The target is GlpE, a bacterial thiosulfate sulfurtransferase, an enzyme that transfers sulfur from thiosulfate to an acceptor. Target sequence: MRHLNPKEAYDFLQANPEAVFIDVRSEMEHMFVGHPRGSILIPWVDGPDWEINPHFVAHVRKAASVNRPIVLICRSGRRSADAGLVLENAGLSDIYNVAHGFEGDLDDTHHRNSHNGWRFDGLPWAQT

The binder is a nanobody, a single antibody domain that contacts its target mainly through three loops, CDR1 to CDR3. Both chains are numbered sequentially. Starting binder sequence: QVQLAETGGGLVQPGGARTLSCAASESISSFSAVGWYRQAPGKPRELVAEIRKDGYINYGDSLKGRFTISRDNAANTVNLQMNNLAPEDTALYYCNAKRVRGLGLEHYWGQGTQVTVSS

Predicted complex (target, then binder):
């Protein structure tokens, strides 16, 4: 698995239109915080107990039904890195993690979107 | 079966430094990730730092810049260098290891080592 910062990941997606861009956050995060444009929502954790989604690998295989590059994004890069480990163990290859994720890391005042992340970098995103 | 042992805790003065070490009963290279979590009294457990098999490092949100994680494959340890310690760093520090199991992740935990920062 390779780790790309958000700008590198955006450039990769533009250069590789066959790549599948997967948002592994919760539906609530996708809806209320916003989401990167061009991404497919496949949650890594699901339900009120935040357990690993048992259908995650199957849903990713369906989205990447040919041997396509897979780009994973979450809030800050941690959940998507975990998801990538499971996908590699399941036999998927050509997996990329977006470092710092959609919202970026917390700063010293406990704010995100202040110094890194997809949204901070001005990359295409939407919200409901 | 998997056992993780933490060392290096204790009492430290504000501004001080300390290195925690985690030794595993198996090769640390057999895990997908090894790292450190902490839990202060009355607070949820939080990630401090984790180093993955591929060398990728995740740092916890509140600890960036003061703490450094490293892996020593020859000693079979994962070490946490903590600098400029403050009273808010007082917590029980746990070693954690992750291994992919089937379609998910399995976690292994140490018993923890106490770090206390007091004047």
């Amino acid at each position: 698995m390779r780790h790309l910062n958000p700008k590198e990941a955006y450039d990769f997606l533009q250069a590789n239109p066959e790549a599948v861009f997967i948002d592994v956050r919760s539906e609530m995060e996708h809806m209320f915080v916003g989401h990167p444009r061009g991404s497919i929502l496949i949650p890594w954790v699901d339900g009120p107990d935040w357990e690993i989604n048992p259908h995650f690998v199957a849903h990713v295989r369906k989205a990447a039904s040919v041997n396509r590059p897979i780009v994973l994004i979450c809030r800050s890069g941690r959940r998507s890195a975990d998801a990538g480990l499971v996908l590699e163990n399941a036999g998927l290859s050509d997996i990329y993690n977006v470092a710092h994720g959609f919202e970026g890391d917390l700063d010293d005042t406990h704010h995100r979107n202040s110094h890194n992340g997809w949204r901070f970098d001005g990359l295409p995103w939407a919200q409901t | 079966q998997v056992q993780l042992a933490e060392t290096g805790g204790g009492l430290v003065q504000p501004g001080g430094a300390r290195t925690l070490s985690c030794a595993a009963s198996e090769s640390i290279s057999s895990f997908s990730a090894v790292g450190w979590y902490r839990q202060a009294p009355g607070k949820p457990r939080e990630l401090v730092a984790e180093i993955r098999k591929d060398g990728y490092i995740n740092y916890g949100d509140s600890l960036k810049g003061r703490f450094t994680i490293s892996r020593d494959n020859a000693a079979n340890t994962v070490n946490l260098q903590m600098n400029n310690l403050a009273p808010e760093d007082t917590a029980l520090y746990y070693c954690n290891a992750k291994r992919v199991r089937g379609l998910g992740l399995e976690h292994y935990w140490g018993q923890g080592t106490q770090v206390t920062v007091s004047s």

The site on GlpE mixes greasy and charged surface. Target helices present V57, L85 and V86 beside R78, D82 and N89, while H3 lies on a nearby strand and D105 in a loop. In the starting design, CDR3 covered much of the greasy part: V100 packed on L85, V86 and N89, L103 on V57, and L105 on D82 and V86. CDR2 supplied mostly polar side chains. Its R52 paired with D82, as did K98 of CDR3, and framework residue D61 paired with R78 and R112.

Every structure and outcome below was computed from predicted models of the binding interface, not measured. Each mutant is compared with the parent, meaning the best design up to that point.

Mutant 1: Y59H

This change replaced a tyrosine near the end of CDR2 with the smaller histidine. Predicted binding was essentially unchanged, and the parent was kept. In the parent, Y59 only grazed the target's R78; H59 had no lasting contact at all. A side chain that contributed so little probably had little to lose.

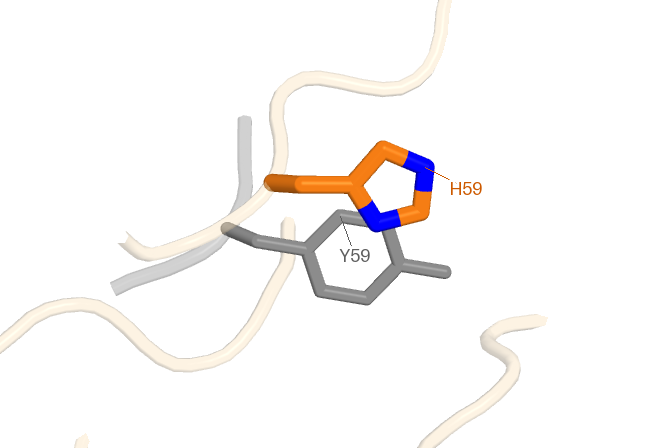
Close-up of Y59H, with the old side chain in gray and the new one in orange; no target residue, which would be blue, is close enough to be drawn. Throughout, dashed lines are the polar contacts of just the one model drawn; only those that persist from model to model count as bonds in the text.

Mutant 2: D54R

Here a negative side chain in CDR2 became a long, positive one. The change was predicted to weaken binding, so the parent stayed. D54 had hydrogen-bonded to the target's H3. The model of the mutant was too uncertain to show what R54 did instead, but reversing the charge probably cost that interaction.

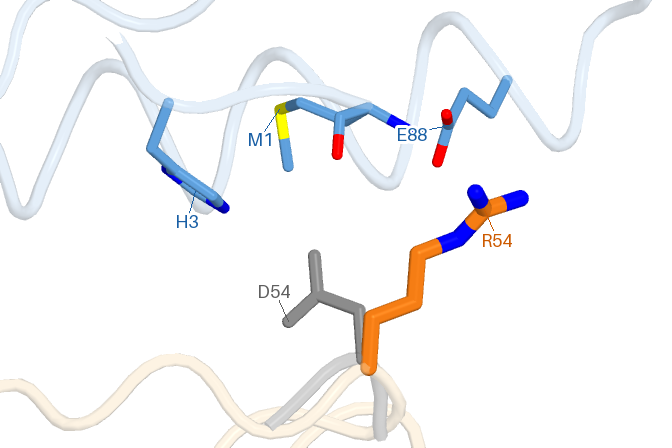
Close-up of D54R, laid onto the parent's pose, with target residues M1, H3 and E88.

Mutant 3: D54N

Asparagine is almost the same size as aspartate but carries no charge. This mutant, too, was predicted to bind less well than the parent, which was retained. The hydrogen bond from D54 to the target's H3 was again the contact at stake, and again the new pose was unreliable. As shape hardly changed, the negative charge itself may matter here.

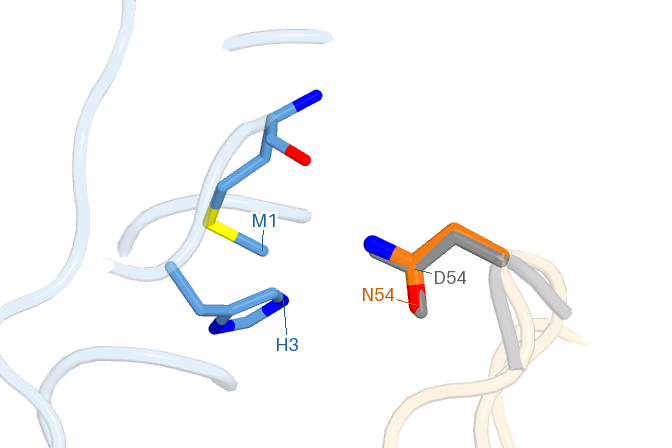
Close-up of D54N, laid onto the parent's pose, with target residues M1 and H3.

Mutant 4: G102L/L105G

Two CDR3 changes were made together: one added a greasy side chain at 102, the other removed one at 105. The result was a predicted loss, and the parent was not replaced. G102 had made a backbone hydrogen bond to the target's N89, and L105 had packed on D82 and V86. No dependable pose showed what became of either contact. Losing the leucine's greasy surface may have hurt, but the pair cannot be separated.

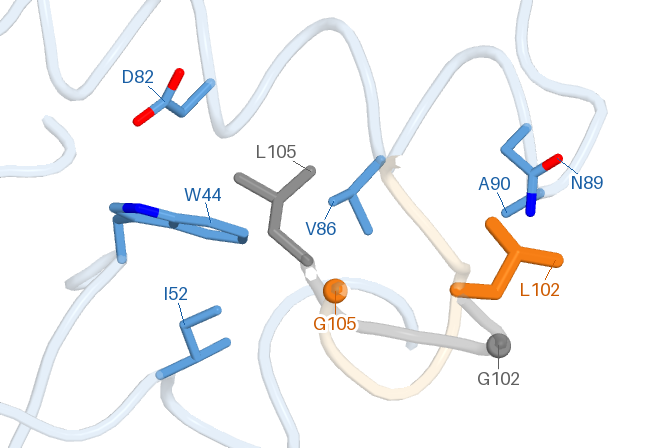
Close-up of G102L/L105G, laid onto the parent's pose, with target residues W44, I52, D82, V86, N89 and A90.

Mutant 5: E50Q

This change neutralized an acid at the start of CDR2 while nearly keeping its size. It was predicted to weaken binding, and the parent remained in place. That is surprising, since E50 sat near the target's D82, where two negative charges should repel. The mutant's pose was not trustworthy, and the known contacts do not explain the loss.

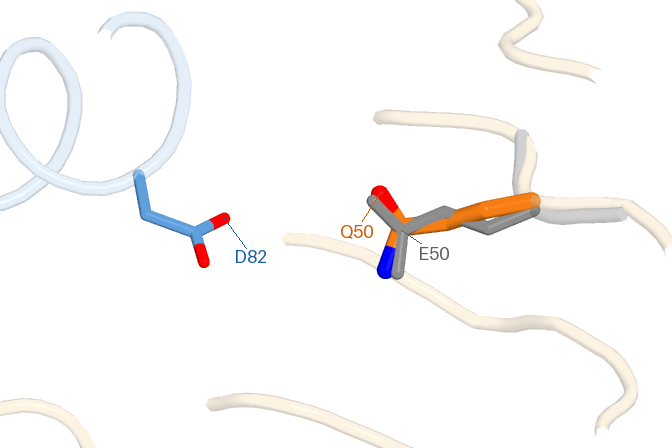
Close-up of E50Q, with target residue D82.

Mutant 6: N58Y

In CDR2, a small polar asparagine gave way to a large aromatic tyrosine. The change was predicted to strengthen binding by a wide margin, and this mutant became the new parent. N58 had packed only on the target's R78. Y58 packed on G77, R78 and A81, and its side chain hydrogen-bonded to the backbone of G77. Elsewhere, E50 now formed a salt bridge with R78 and L105 reached I52, though S32 lost its packing on L85. Tyrosine's broad ring with a polar tip probably suits this mixed surface.

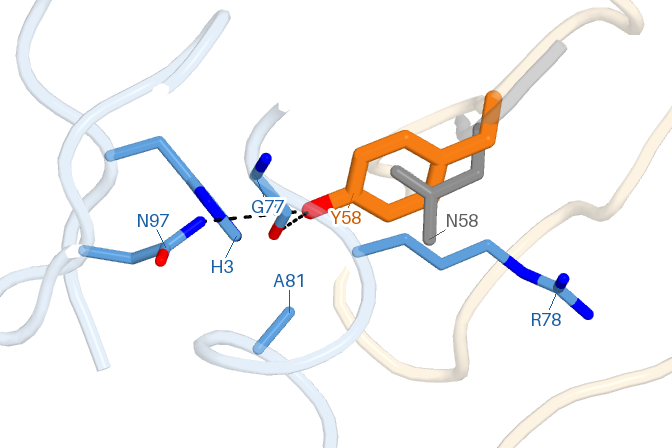
Close-up of N58Y, with target residues H3, G77, R78, A81 and N97.

Mutant 7: S32E

This CDR1 change swapped a small serine for a longer, negatively charged glutamate. Predicted binding barely moved, and the parent was kept. S32 had just brushed the target's L85, whereas E32 packed against it. The extra contact may have been worth little because a charged group gains little from a greasy leucine.

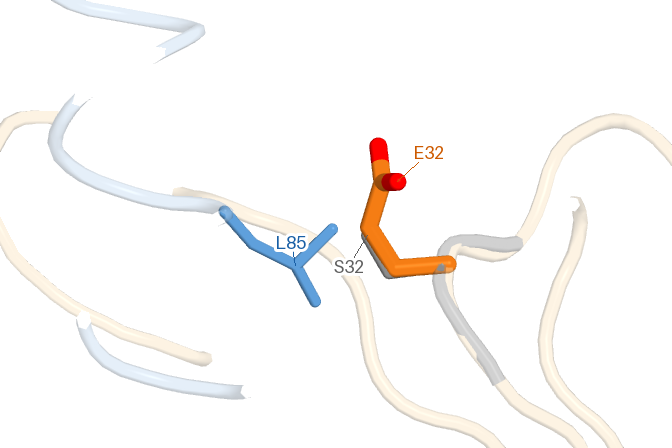
Close-up of S32E, with target residue L85.

Mutant 8: Y56F/L105W

One change removed a hydroxyl group in CDR2; the other put a bulkier aromatic in CDR3. Together they gave a large predicted loss, leaving the parent in place. F56 still packed on the target's H3, as Y56 had. L105 had packed on W44, I52, D82 and V86; W105 kept D82 and V86 and added L85, but lost W44 and I52. That poorer fit may have contributed, although the two changes were not tested apart.

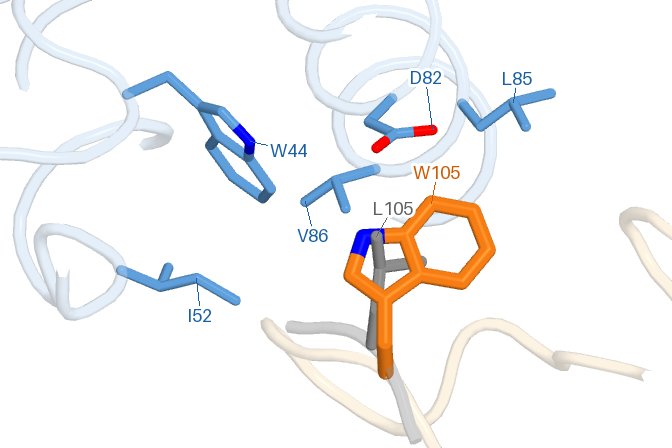
Close-up of L105W from the Y56F/L105W mutant, with target residues W44, I52, D82, L85 and V86.

Mutant 9: Y56N/Y58Q

Both CDR2 tyrosines became smaller, polar amides. Binding was predicted to be far weaker, and the parent was retained. N56 exchanged packing on the target's H3 for a hydrogen bond to the backbone of M1. Q58 packed on H3, but gave up the contacts Y58 had made with G77, R78 and A81. R52 moved onto M1 and L85, losing its salt bridge with D82. The lost aromatic contact at 58 is a plausible cause, but this mutant alone cannot separate the changes.

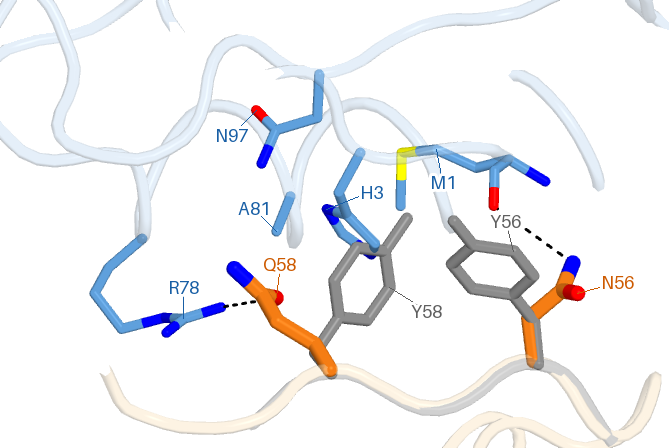
Close-up of Y56N/Y58Q, with the parent laid onto the new pose and target residues M1, H3, R78, A81 and N97.

Mutant 10: Y56N

This mutant made the change at 56 alone, leaving Y58 intact. It was predicted to strengthen binding and became the new parent. Y56 had packed on the target's H3; N56 hydrogen-bonded to it. A compact polar side chain may suit this histidine better than a bulky ring. The result also assigns the previous mutant's loss to Y58Q, at least when combined with N56.

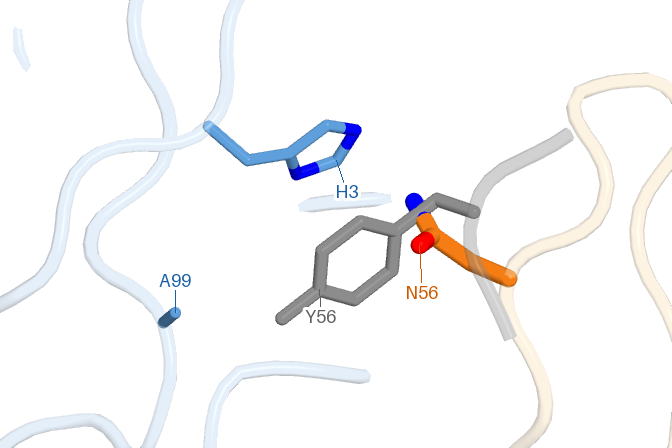
Close-up of Y56N, with target residues H3 and A99.

Mutant 11: D54P

Proline, which is rigid and uncharged, replaced the acid in CDR2. The outcome was a large predicted loss, and the parent was kept. No reliable pose emerged, but proline's side chain cannot form the hydrogen bond that D54 had made to the target's H3.

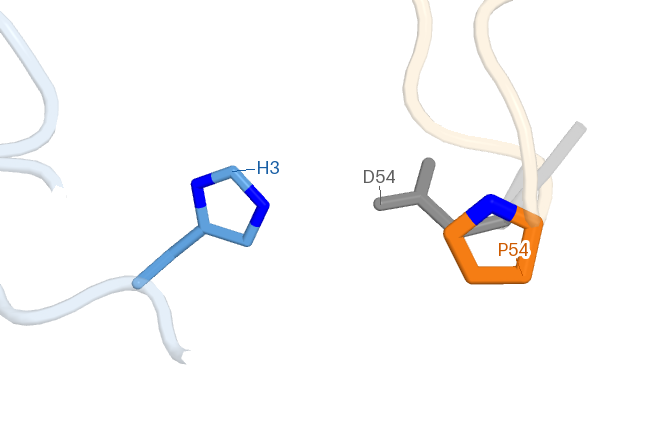
Close-up of D54P, laid onto the parent's pose, with target residue H3.

Mutant 12: R52Y/K53N

Two neighboring positive residues in CDR2 were replaced, one by an aromatic and one by a small amide. The pair was predicted to strengthen binding greatly, and the mutant became the new parent. R52 had paired with the target's D82 but also sat near the positive R78. Y52 packed on M1, H3 and L85 instead. The whole binder shifted: D54 now hydrogen-bonded to the backbone of M1, and S32 packed on L85, while D61 lost its contacts with L106 and R112. Position 53 touched nothing before or after, so aromatic packing by Y52 is the likelier source of the gain, though the changes were not separated.

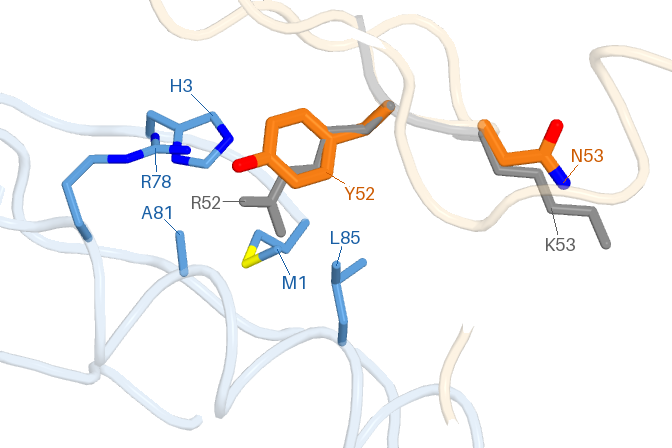
Close-up of R52Y/K53N, with the parent laid onto the new pose and target residues M1, H3, R78, A81 and L85.

Mutant 13: L103V/E106A

These CDR3 changes shortened a greasy side chain and removed a charged one. The prediction showed no real difference, so the parent stayed. V103 kept the backbone hydrogen bond to the target's W44 and the packing on I52 and P54, losing only V57. E106 had no lasting contact, nor did A106. Valine is still greasy, which may be why so much of the contact survived.

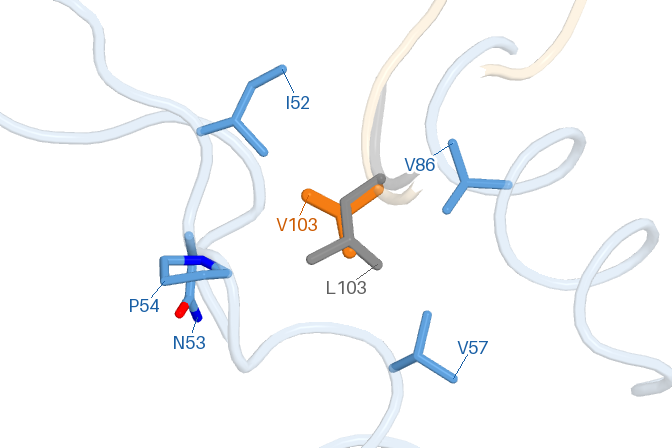
Close-up of L103V from the L103V/E106A mutant, with target residues I52, N53, P54, V57 and V86.

Mutant 14: L105H

Here a greasy CDR3 leucine became a polar, aromatic histidine. Binding was predicted to be much weaker, and the parent was retained. Locally, H105 seemed to gain: it still packed on the target's D82 and L85, added W44, and hydrogen-bonded to the backbone of D82. Elsewhere, however, Y52 lost its packing on M1 and H3, and S32 came off L85. Those losses may have outweighed the local gains.

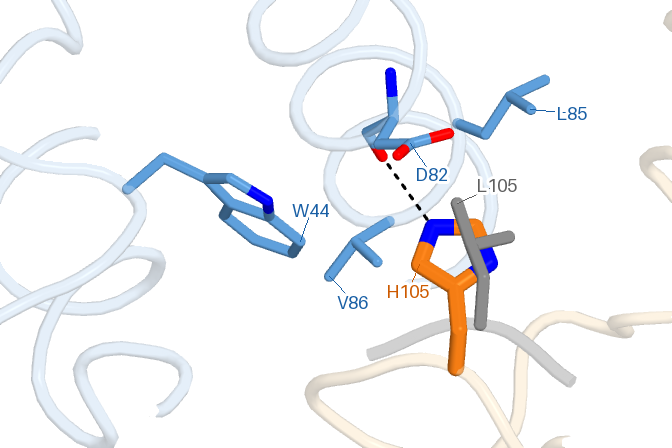
Close-up of L105H, with target residues W44, D82, L85 and V86.

Mutant 15: E50Q

The earlier change at 50 was repeated in the new parent. It was again predicted to weaken binding, and the parent was kept. This time E50 had a salt bridge with the target's R78 to lose. Q50 merely skimmed D82, and Y58 no longer packed on R78. An uncharged amide cannot replace the acid's attraction to arginine, which probably explains the loss here.

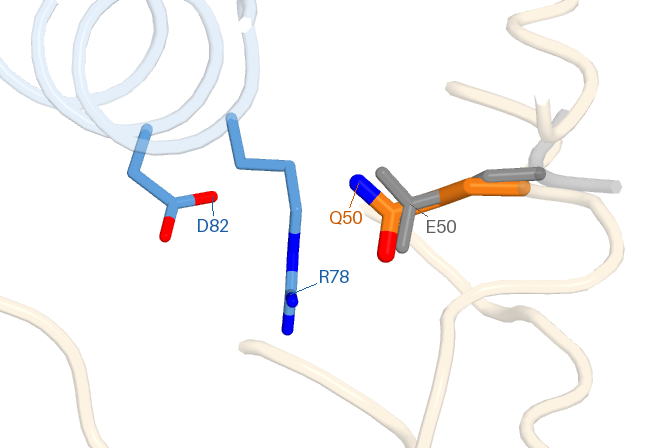
Close-up of E50Q in the later parent, with target residues R78 and D82.

Mutant 16: I57Y

This change put a large aromatic in place of a greasy isoleucine in CDR2. It brought a predicted loss, so the parent remained. Both I57 and Y57 made only glancing contact with the target's H3. Next door, though, Y58 lost its hydrogen bond to the backbone of H100. The bulkier neighbor may have disturbed Y58.

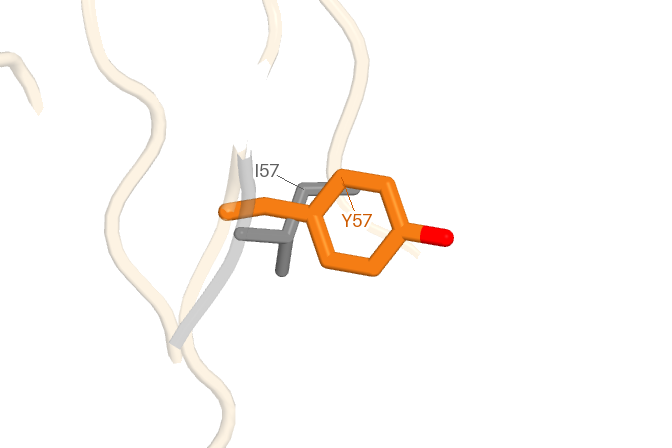
Close-up of I57Y; no target residue is close enough to be drawn.

Mutant 17: Y52I

Isoleucine is greasy like tyrosine's ring, but smaller and not aromatic. The change was predicted to weaken binding severely, and the parent was kept. Y52 had packed on the target's M1, H3 and L85; I52 only grazed M1 and H3. D54 and N56 also lost their hydrogen bonds to the backbone of M1. The smaller side chain probably could not cover the same surface.

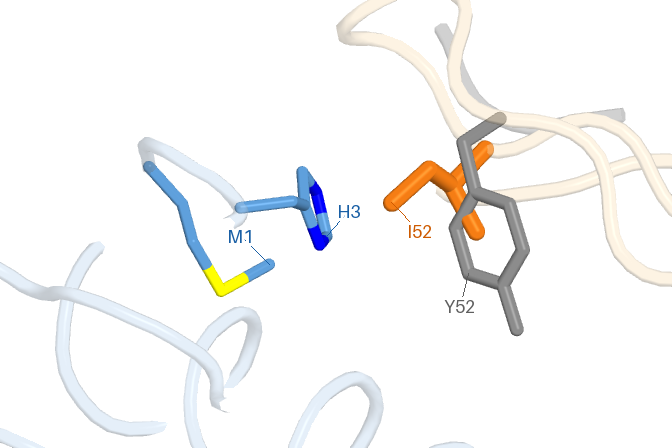
Close-up of Y52I, with the parent laid onto the new pose and target residues M1 and H3.

The best design overall was the R52Y/K53N mutant, which also carried N58Y and Y56N and was predicted to bind far more strongly than the starting design. Its sequence: QVQLAETGGGLVQPGGARTLSCAASESISSFSAVGWYRQAPGKPRELVAEIYNDGNIYYGDSLKGRFTISRDNAANTVNLQMNNLAPEDTALYYCNAKRVRGLGLEHYWGQGTQVTVSS

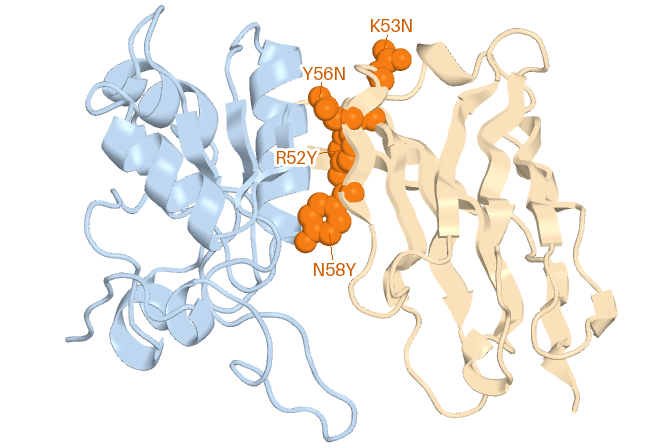
The whole final complex, with the target in pale blue, the binder in pale orange, and the side chains that differ from the start as orange spheres.

What this target wants from a binder

The predictions favor a CDR2 that combines aromatic side chains with well-placed polar ones. Tyrosine suited position 58, where it packed on the target's H3, R78 and A99 in the final design; asparagine and glutamine did worse. Tyrosine also suited position 52, against M1, H3 and L85. Isoleucine was much poorer there, though the gain over arginine came together with K53N. Aromatics were not welcome everywhere: position 56 favored asparagine over tyrosine, and 57 favored isoleucine over tyrosine.

Two acids appear worth keeping. At 54, arginine, asparagine and proline were all predicted to weaken binding, and at 50 glutamine did so in two different parents. In the final design, E50 paired with R78, while K98 paired with D82.

In CDR3, the predictions favor a greasy side chain at 105. Histidine alone was costly, and glycine and tryptophan also lost, though each came with a second change. Position 103 seems to accept valine as well as leucine, while 32 and 59 tolerated the single changes tried. The main things to avoid are removing the acids at 50 and 54, shrinking the tyrosines at 52 and 58, and replacing the leucine at 105.